# Mutating a minibinder against ATG12

The target was the ubiquitin-like protein ATG12 from Neocallimastigaceae.

Target sequence: MSEKIIVRFRAVGDAPLLKSPVFKVDGNKEFSTLINGLKIKLKQCSNLHFYINNSFSPSPDEIINNLYKCFGSGGELQVNYANMPAYG

Starting binder: GSSSLDAARERRVREYIAIGRTLARAFDQAEGNLRAMEQLARRYDRNYRKLRRALNPRLRRKYRKDYRRYRRIGREIKRKVARARRRAAAQ

Structure prediction before any mutation:
Amino acid sequence: MSEKIIVRFRAVGDAPLLKSPVFKVDGNKEFSTLINGLKIKLKQCSNLHFYINNSFSPSPDEIINNLYKCFGSGGELQVNYANMPAYG
Amino acid sequence: GSSSLDAARERRVREYIAIGRTLARAFDQAEGNLRAMEQLARRYDRNYRKLRRALNPRLRRKYRKDYRRYRRIGREIKRKVARARRRAAAQ
């Protein structure tokens, strides 16, 4: 059964802001599906880096629901995005 | 009769195995950041305890390979944290 996951994107540094940074997504989909949708809304297909917490950049094939179970808090999964590599 | 409860338990076992893989990948990316490594190591161990509690004798046999791999990676994580702590203390 498909689960919907609430994902909140957070712009870091000078990355472009989203008008609507909260997405309800199918948890059975891969991270790449989420990221591609975001890139379309930002109209920026390159030079974005996505990470969770301070350090983890998920591979494109990570399952969204699994990321939520690993790193979700308060009913949401927060995904940071930045221009250029995320700071360590 | 018991298939619903067994299926739910088995789903939890598969879930905890998958969570462990993702945490291990995150740990590998955290190299050089001792605080992140320690946080991920604690989460990996906490998830290990959940996996152990969900395993009954049948599921332990069925998922023996995954369970052994989980434990092996856990030992690797502990060793890497210990090394990182030594490097930080030497600075």
């Amino acid at each position: 059964m498909s689960e919907k996951i609430i994902v909140r994107f957070r712009a870091v540094g000078d990355a472009p802001l989203l008008k609507s940074p909260v997405f309800k997504v199918d948890g059975n989909k891969e991270f790449s599906t989420l990221i591609n949708g975001l890139k379309i809304k930002l109209k920026q297909c390159s030079n974005l880096h996505f990470y969770i917490n301070n350090s983890f950049s998920p591979s494109p094939d990570e399952i969204i629901n699994n990321l939520y179970k690993c790193f979700g808090s308060g009913g949401e999964l927060q995904v940071n995005y930045a221009n250029m590599p995320a700071y360590g | 009769g018991s298939s619903s409860l067994d299926a739910a338990r088995e789903r939890r076992v598969r879930e905890y195995i998958a969570i462990g893989r993702t945490l291990a990948r995150a740990f590998d990316q955290a190299e050089g950041n001792l605080r992140a490594m320690e946080q991920l190591a604690r989460r990996y161990d906490r998830n290990y305890r959940k996996l152990r509690r969900a395993l009954n004798p049948r599921l332990r046999r069925k998922y023996r390979k995954d369970y052994r791999r989980y434990r092996r990676i856990g030992r690797e994580i502990k060793r890497k944290v210990a090394r990182a702590r030594r490097r930080a203390a030497a600075q």

Nothing was tested at the bench, so all structures and effects on binding are computed predictions.

## A18P and A26R

Introduced into the starting binder, A18P and A26R were predicted to impair binding severely. Both sit in helix 1, where A18 had grazed target N66 and A26 had rested against target F56. The mutant could not be placed reliably. Proline disrupts helices, and arginine may be too bulky beside that ring, so either could have been responsible.

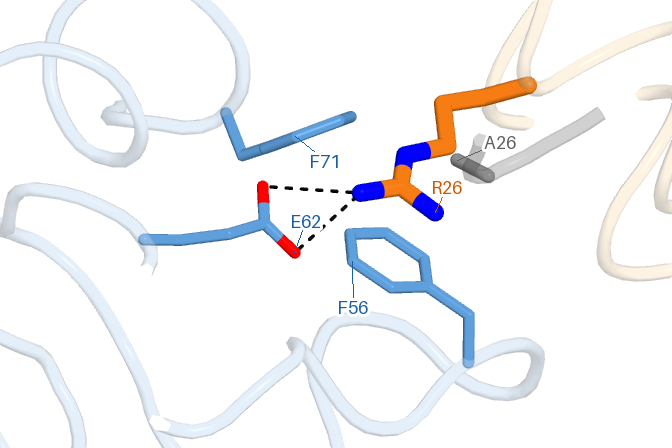
A26R near target F56, E62 and F71, with the old side chain gray, the new one orange and target residues blue. The close-ups each come from a single predicted structure, whose polar contacts are dashed; the description keeps to bonds found in a majority of the models.

## T22E, L23A, R25L and L40R

The T22E/L23A/R25L/L40R mutant bound far worse in the model, with no convincing pose. Binder T22 and L23 had covered target C70 and F71, L40 had brushed F71, and R25 had formed a salt bridge with target E62. Putting charges beside a nonpolar patch, trimming a leucine and removing the bridge were all plausible costs.

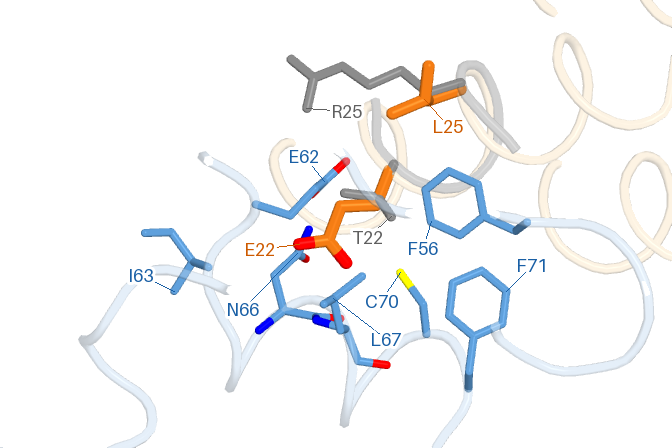
T22E and R25L, overlaid on the earlier pose, near target F56, E62, C70 and F71.

## E15H and A26S

Predicted affinity following E15H and A26S turned out lower. Binder E15 had made a salt bridge with target K69, whereas histidine found no stable partner. S26 still met target F56 and added F71, but binder T22 and Q29 lost hydrogen bonds to target N66 and the S57 backbone. Helix 2 picked up some packing, evidently too little to compensate.

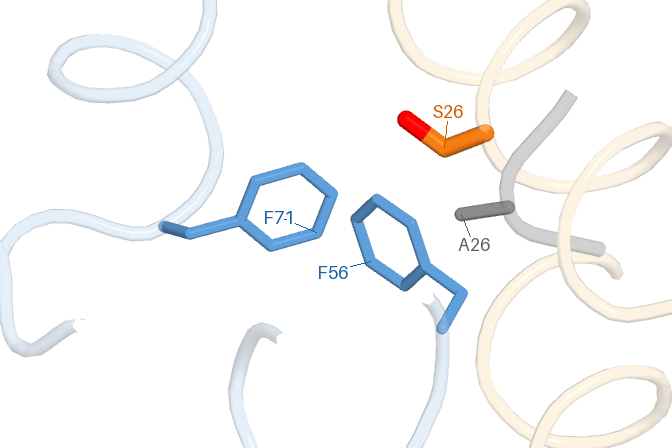
A26S beside target F56 and F71.

## E15R, A26E, R35K and R43E

Swapped into the current lead, still the starting binder, E15R, A26E, R35K and R43E sharply weakened predicted binding and left no trustworthy pose. R15 would face the like charge of target K69, and E26 would put an acid against target F56. On helix 2, glutamate could not donate the hydrogen bond R43 had given the target C70 backbone. Binder R35 had made no lasting contact.

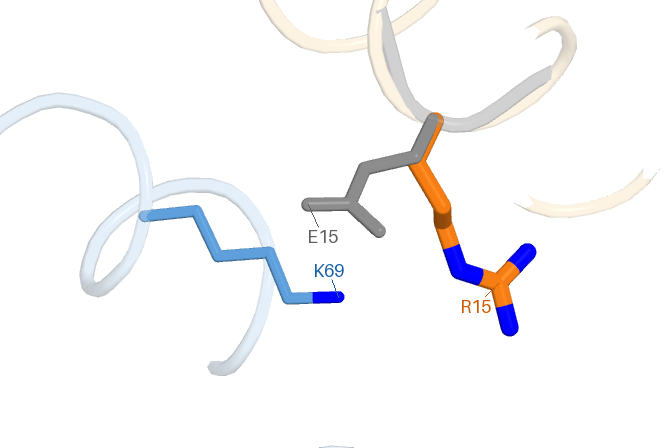
E15R, overlaid on the earlier pose, near target K69.

## E15V and R43L

The E15V/R43L mutant was predicted to bind much worse. V15 only skimmed target N66 and K69, and L43 only skimmed target C70, so the salt bridge and backbone hydrogen bond were gone. Binder T22 also lost its bond to target N66. Nonpolar side chains apparently offered little in exchange for these polar contacts.

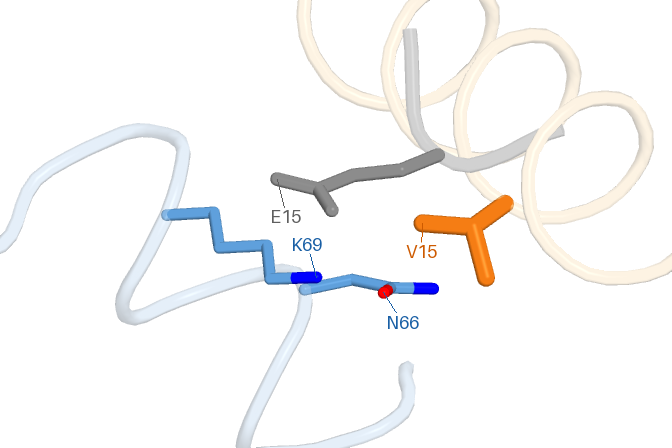
E15V beside target N66 and K69.

## E15A, L23K, A26Q and A30G

Computed affinity following E15A, L23K, A26Q and A30G came out far lower, and the pose was uncertain. Alanine removed the charge facing target K69, while lysine and glutamine put polar groups where L23 and A26 had met the target's phenylalanines. Glycine at binder position 30, near target S55, may also have loosened the helix end.

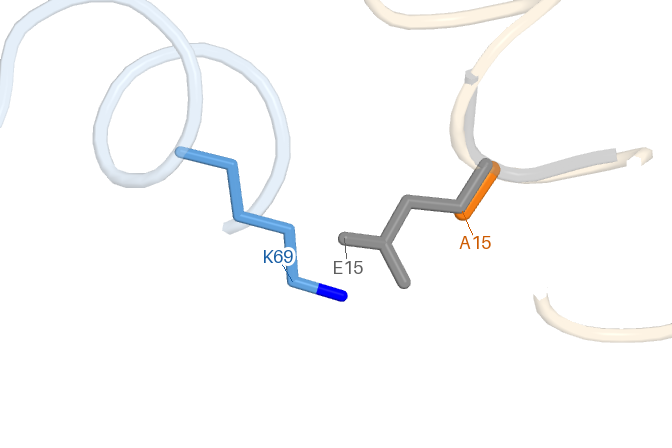
E15A, overlaid on the earlier pose, near target K69.

## I19T and N33Q

Added to the current lead, I19T and N33Q badly impaired modelled binding, leaving no dependable complex. Binder I19 had lain against target K69 and C70, while N33, in a loop, had no regular partner. The shorter threonine may have covered that surface poorly, though an effect on the loop could not be excluded.

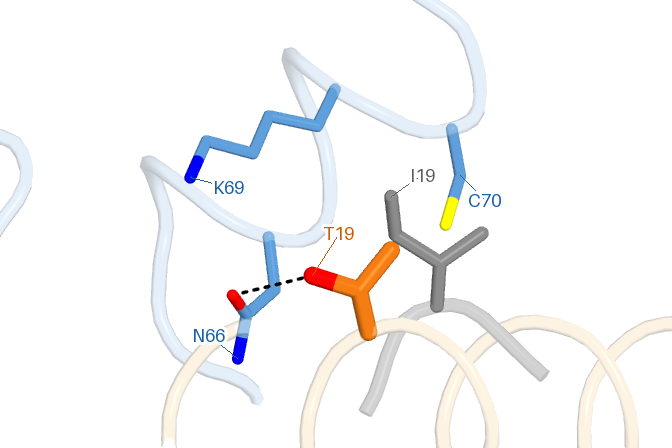
I19T near target N66, K69 and C70.

## D6E, I19Q, A36Q and K78R

The D6E/I19Q/A36Q/K78R mutant was predicted to bind better and became the current lead. Q19 preserved the packing on target K69 and C70 and gained a backbone hydrogen bond with target N66. On helix 2, Q36 hydrogen-bonded to target S55, which alanine had scarcely reached. Binder positions 6 and 78 stayed off the interface.

Glutamine's length and polar tip plausibly suited these edges of the site, although no single mutation could be credited. Binder E15 lost its salt bridge to target K69, so that pair was not essential.

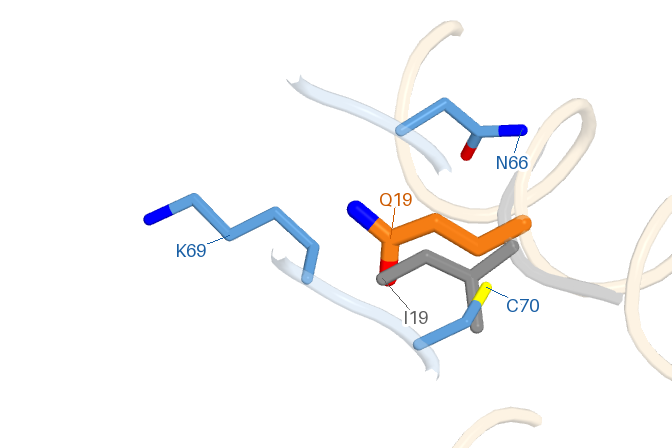
I19Q beside target N66, K69 and C70.

## E15Q, A18V, Q29R and A30T

Modelled affinity following E15Q, A18V, Q29R and A30T was lower. Binder positions 15, 18 and 30 made only glancing contacts. R29 retained the hydrogen bond to the target S57 backbone but left F56 for P58 and S59. Binder T22 also came off target F56, and Q19 lost its bond to target N66. Uncovering the ring may have outweighed a new salt bridge between binder R25 and target D61.

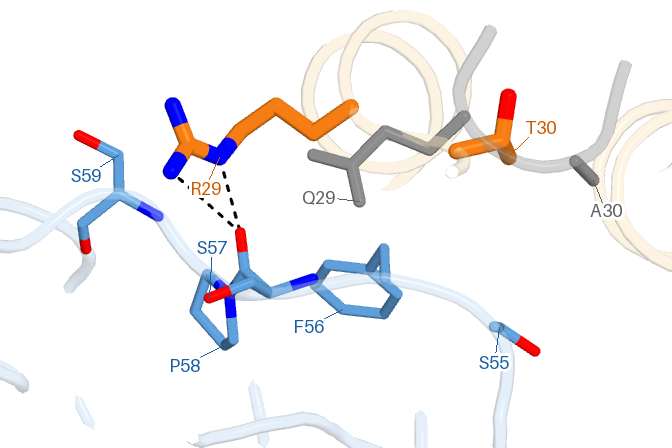
Q29R and A30T along target residues S55 to S59.

## Q19E, L23F, Q29M and R43L

Placed in the current lead, Q19E, L23F, Q29M and R43L greatly reduced predicted binding, and the binder shifted. E19 touched target N66 instead of K69 and C70, and F23 met K69 and C70 but left F71. M29 packed on target S55 and F56. Neither methionine nor leucine has a side-chain donor, which fit the lost bonds to the target S57 and C70 backbones.

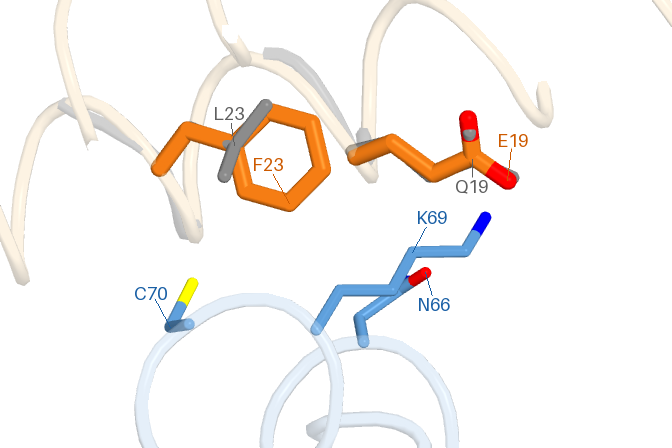
Q19E and L23F near target N66, K69 and C70, with the old binder overlaid on the new pose.

## T22I and Y44R

The T22I/Y44R mutant bound better in the prediction and took over as the current lead. Binder T22 had packed on target F56, E62, C70 and F71 and hydrogen-bonded to E62 and N66. Isoleucine gave up those bonds but kept the packing and extended it to target N66 and L67. Binder Q19 now bonded to N66 through its side chain, while Q36 lost its bond to target S55.

Filling this largely hydrophobic hollow seemed the likeliest explanation. Binder position 44 had no sustained contact, though an indirect contribution remained possible.

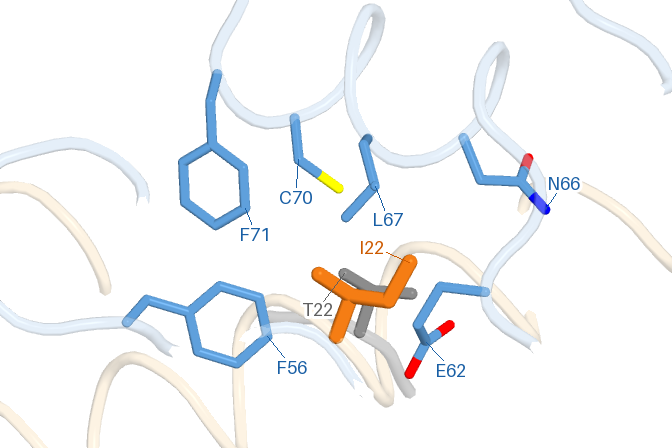
T22I among target F56, E62, N66, L67, C70 and F71.

## E15P, L23I, A26R and R43K

Predicted affinity following E15P, L23I, A26R and R43K fell steeply, with no credible pose. Binder E15 was by then marginal, but proline could have distorted helix 1. Isoleucine altered the shape facing target C70 and F71, and R26 probably crowded target F56 and F71. K43 at least retained a donor for the C70 backbone.

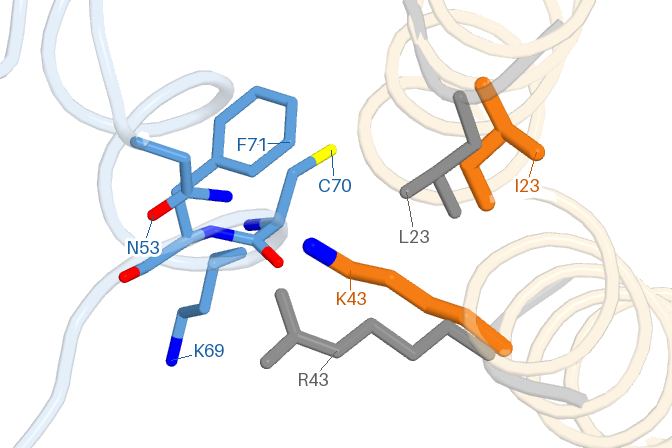
R43K and L23I, overlaid on the earlier pose, near target N53, K69, C70 and F71.

## A18P, Q19M, Q29R and L40F

Swapped into the current lead, A18P, Q19M, Q29R and L40F were very damaging to computed binding. No reliable pose remained to show why. Proline again interrupted helix 1, and methionine could not reproduce Q19's hydrogen bond to target N66. Binder positions 29 and 40, beside target F56 and F71 respectively, both grew bulkier.

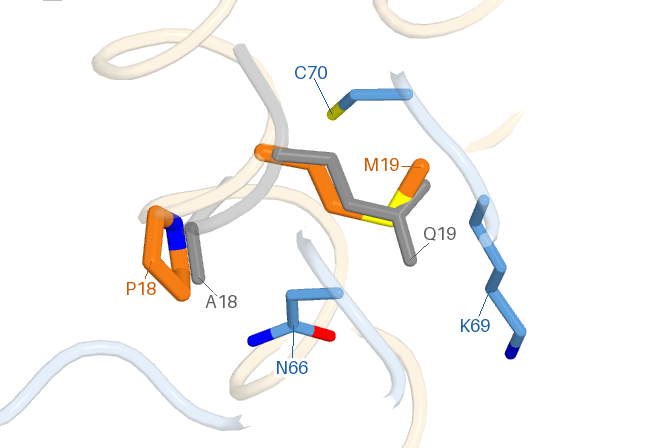
Q19M and A18P near target N66, K69 and C70.

## Q19Y, Q36Y, L40F and R43G

The Q19Y/Q36Y/L40F/R43G mutant was predicted to bind far worse, in a displaced pose. Y19 still lay on target N66, K69 and C70 but lacked the hydrogen bond. Y36 moved from target N54 and S55 to Y87, while F40 and G43 held no contact. The added rings apparently could not make up for the lost polar anchors.

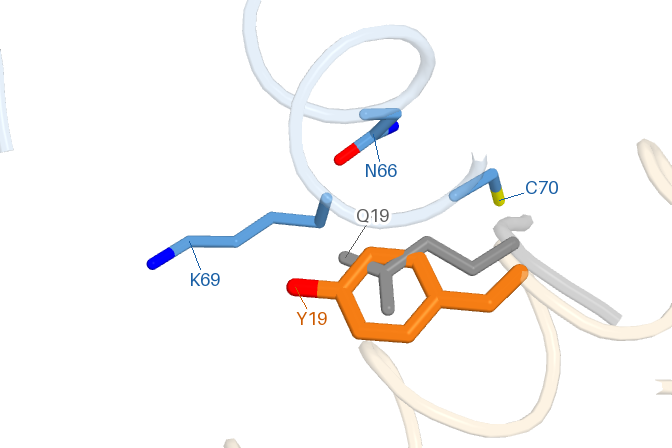
Q19Y beside target N66, K69 and C70.

## Q19K, L23I, Q29F and Q36K

Expected affinity following Q19K, L23I, Q29F and Q36K was much lower, and the placement was unreliable. K19 may have repelled target K69, and F29 could not hydrogen-bond to the target S57 backbone. Binder L23 again became isoleucine over target F71, while K36 added charge near target N54 and S55.

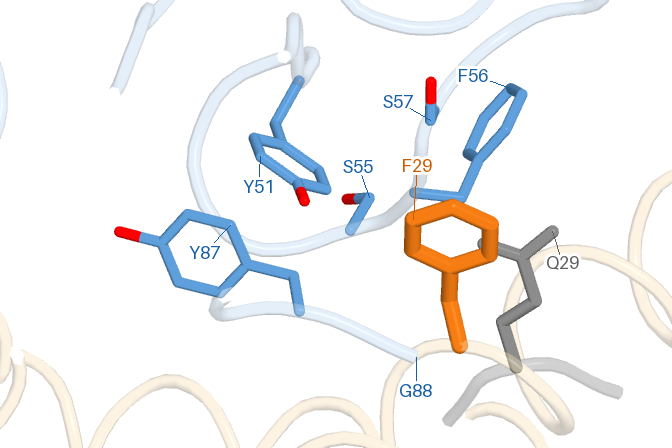
Q29F near target Y51, S55, F56, S57 and Y87.

## L5A and D45E

Made in the current lead, L5A and D45E left predicted binding essentially unchanged and were not kept. Neither position, on binder helices 1 and 2, engaged the target before or after, which fit the neutral result.

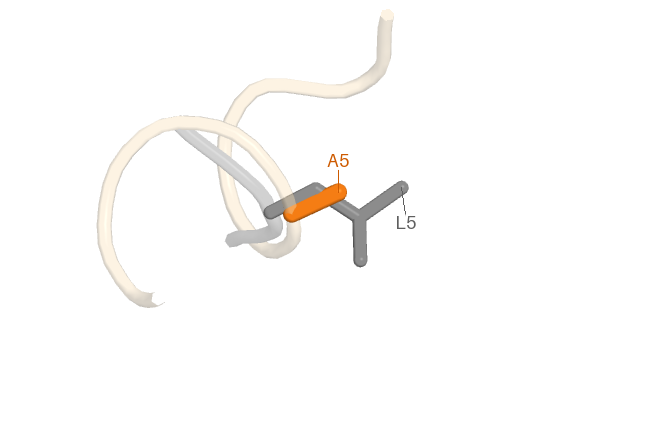
L5A, with no target residue close enough to draw.

## E15L, I22A, A26V and L40I

The E15L/I22A/A26V/L40I mutant bound far worse in the model and had no well-defined pose. Alanine would leave much of I22's hollow empty, and branched valine might crowd target F56 and F71 where A26 had fitted. Binder positions 15 and 40 had made only light contact, making them less obvious suspects.

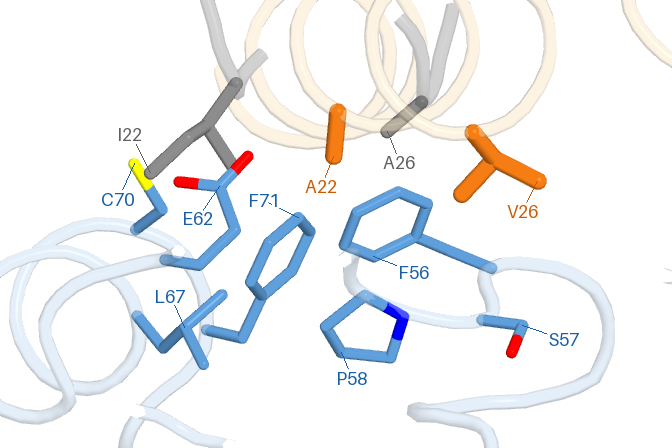
I22A and A26V near target F56, E62, L67, C70 and F71.

## S2N, E31G, R43K and D66E

Predicted affinity following S2N, E31G, R43K and D66E turned out higher, making this the current lead. K43 preserved arginine's hydrogen bond to the target C70 backbone, and binder R25 gained one to target S59. Binder positions 2, 31 and 66 stayed clear of the target, so the contacts did not reveal which mutation helped.

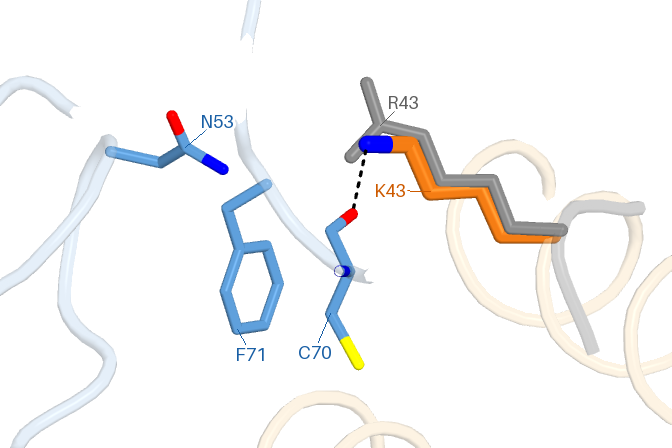
R43K near target N53, C70 and F71.

## The best design and what ATG12 favors

That last mutant was the best overall, with a confidently modelled interface and much stronger predicted binding than the start. It carried S2N, D6E, I19Q, T22I, E31G, A36Q, R43K, Y44R, D66E and K78R.

Final binder: GNSSLEAARERRVREYIAQGRILARAFDQAGGNLRQMEQLARKRDRNYRKLRRALNPRLRRKYRKEYRRYRRIGREIRRKVARARRRAAAQ

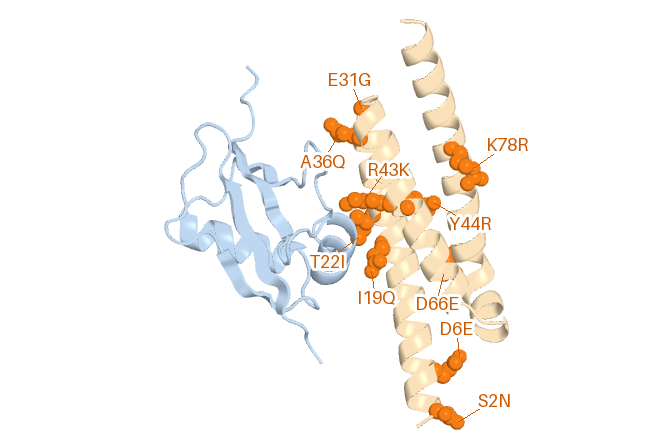
The final complex, with the target pale blue, the binder pale orange and the mutated side chains as orange spheres.

The predictions favored a nonpolar stripe on binder helix 1 covering target F56, L67, C70 and F71: isoleucine at 22, leucine at 23 and a small alanine at 26. Around it they favored polar binder side chains, with Q19 bonding to target N66, Q29 to the S57 backbone, and R21 and R25 pairing with E62. On helix 2, Q36 rested against target N54, and lysine or arginine at 43 reached the C70 backbone.

Mutants with proline in helix 1, charge or extra bulk at 26, a shrunken 22 or 23, or no donor at 43 were all predicted to bind worse. Those mutations always came with others, so they are patterns to avoid whose individual costs remain uncertain.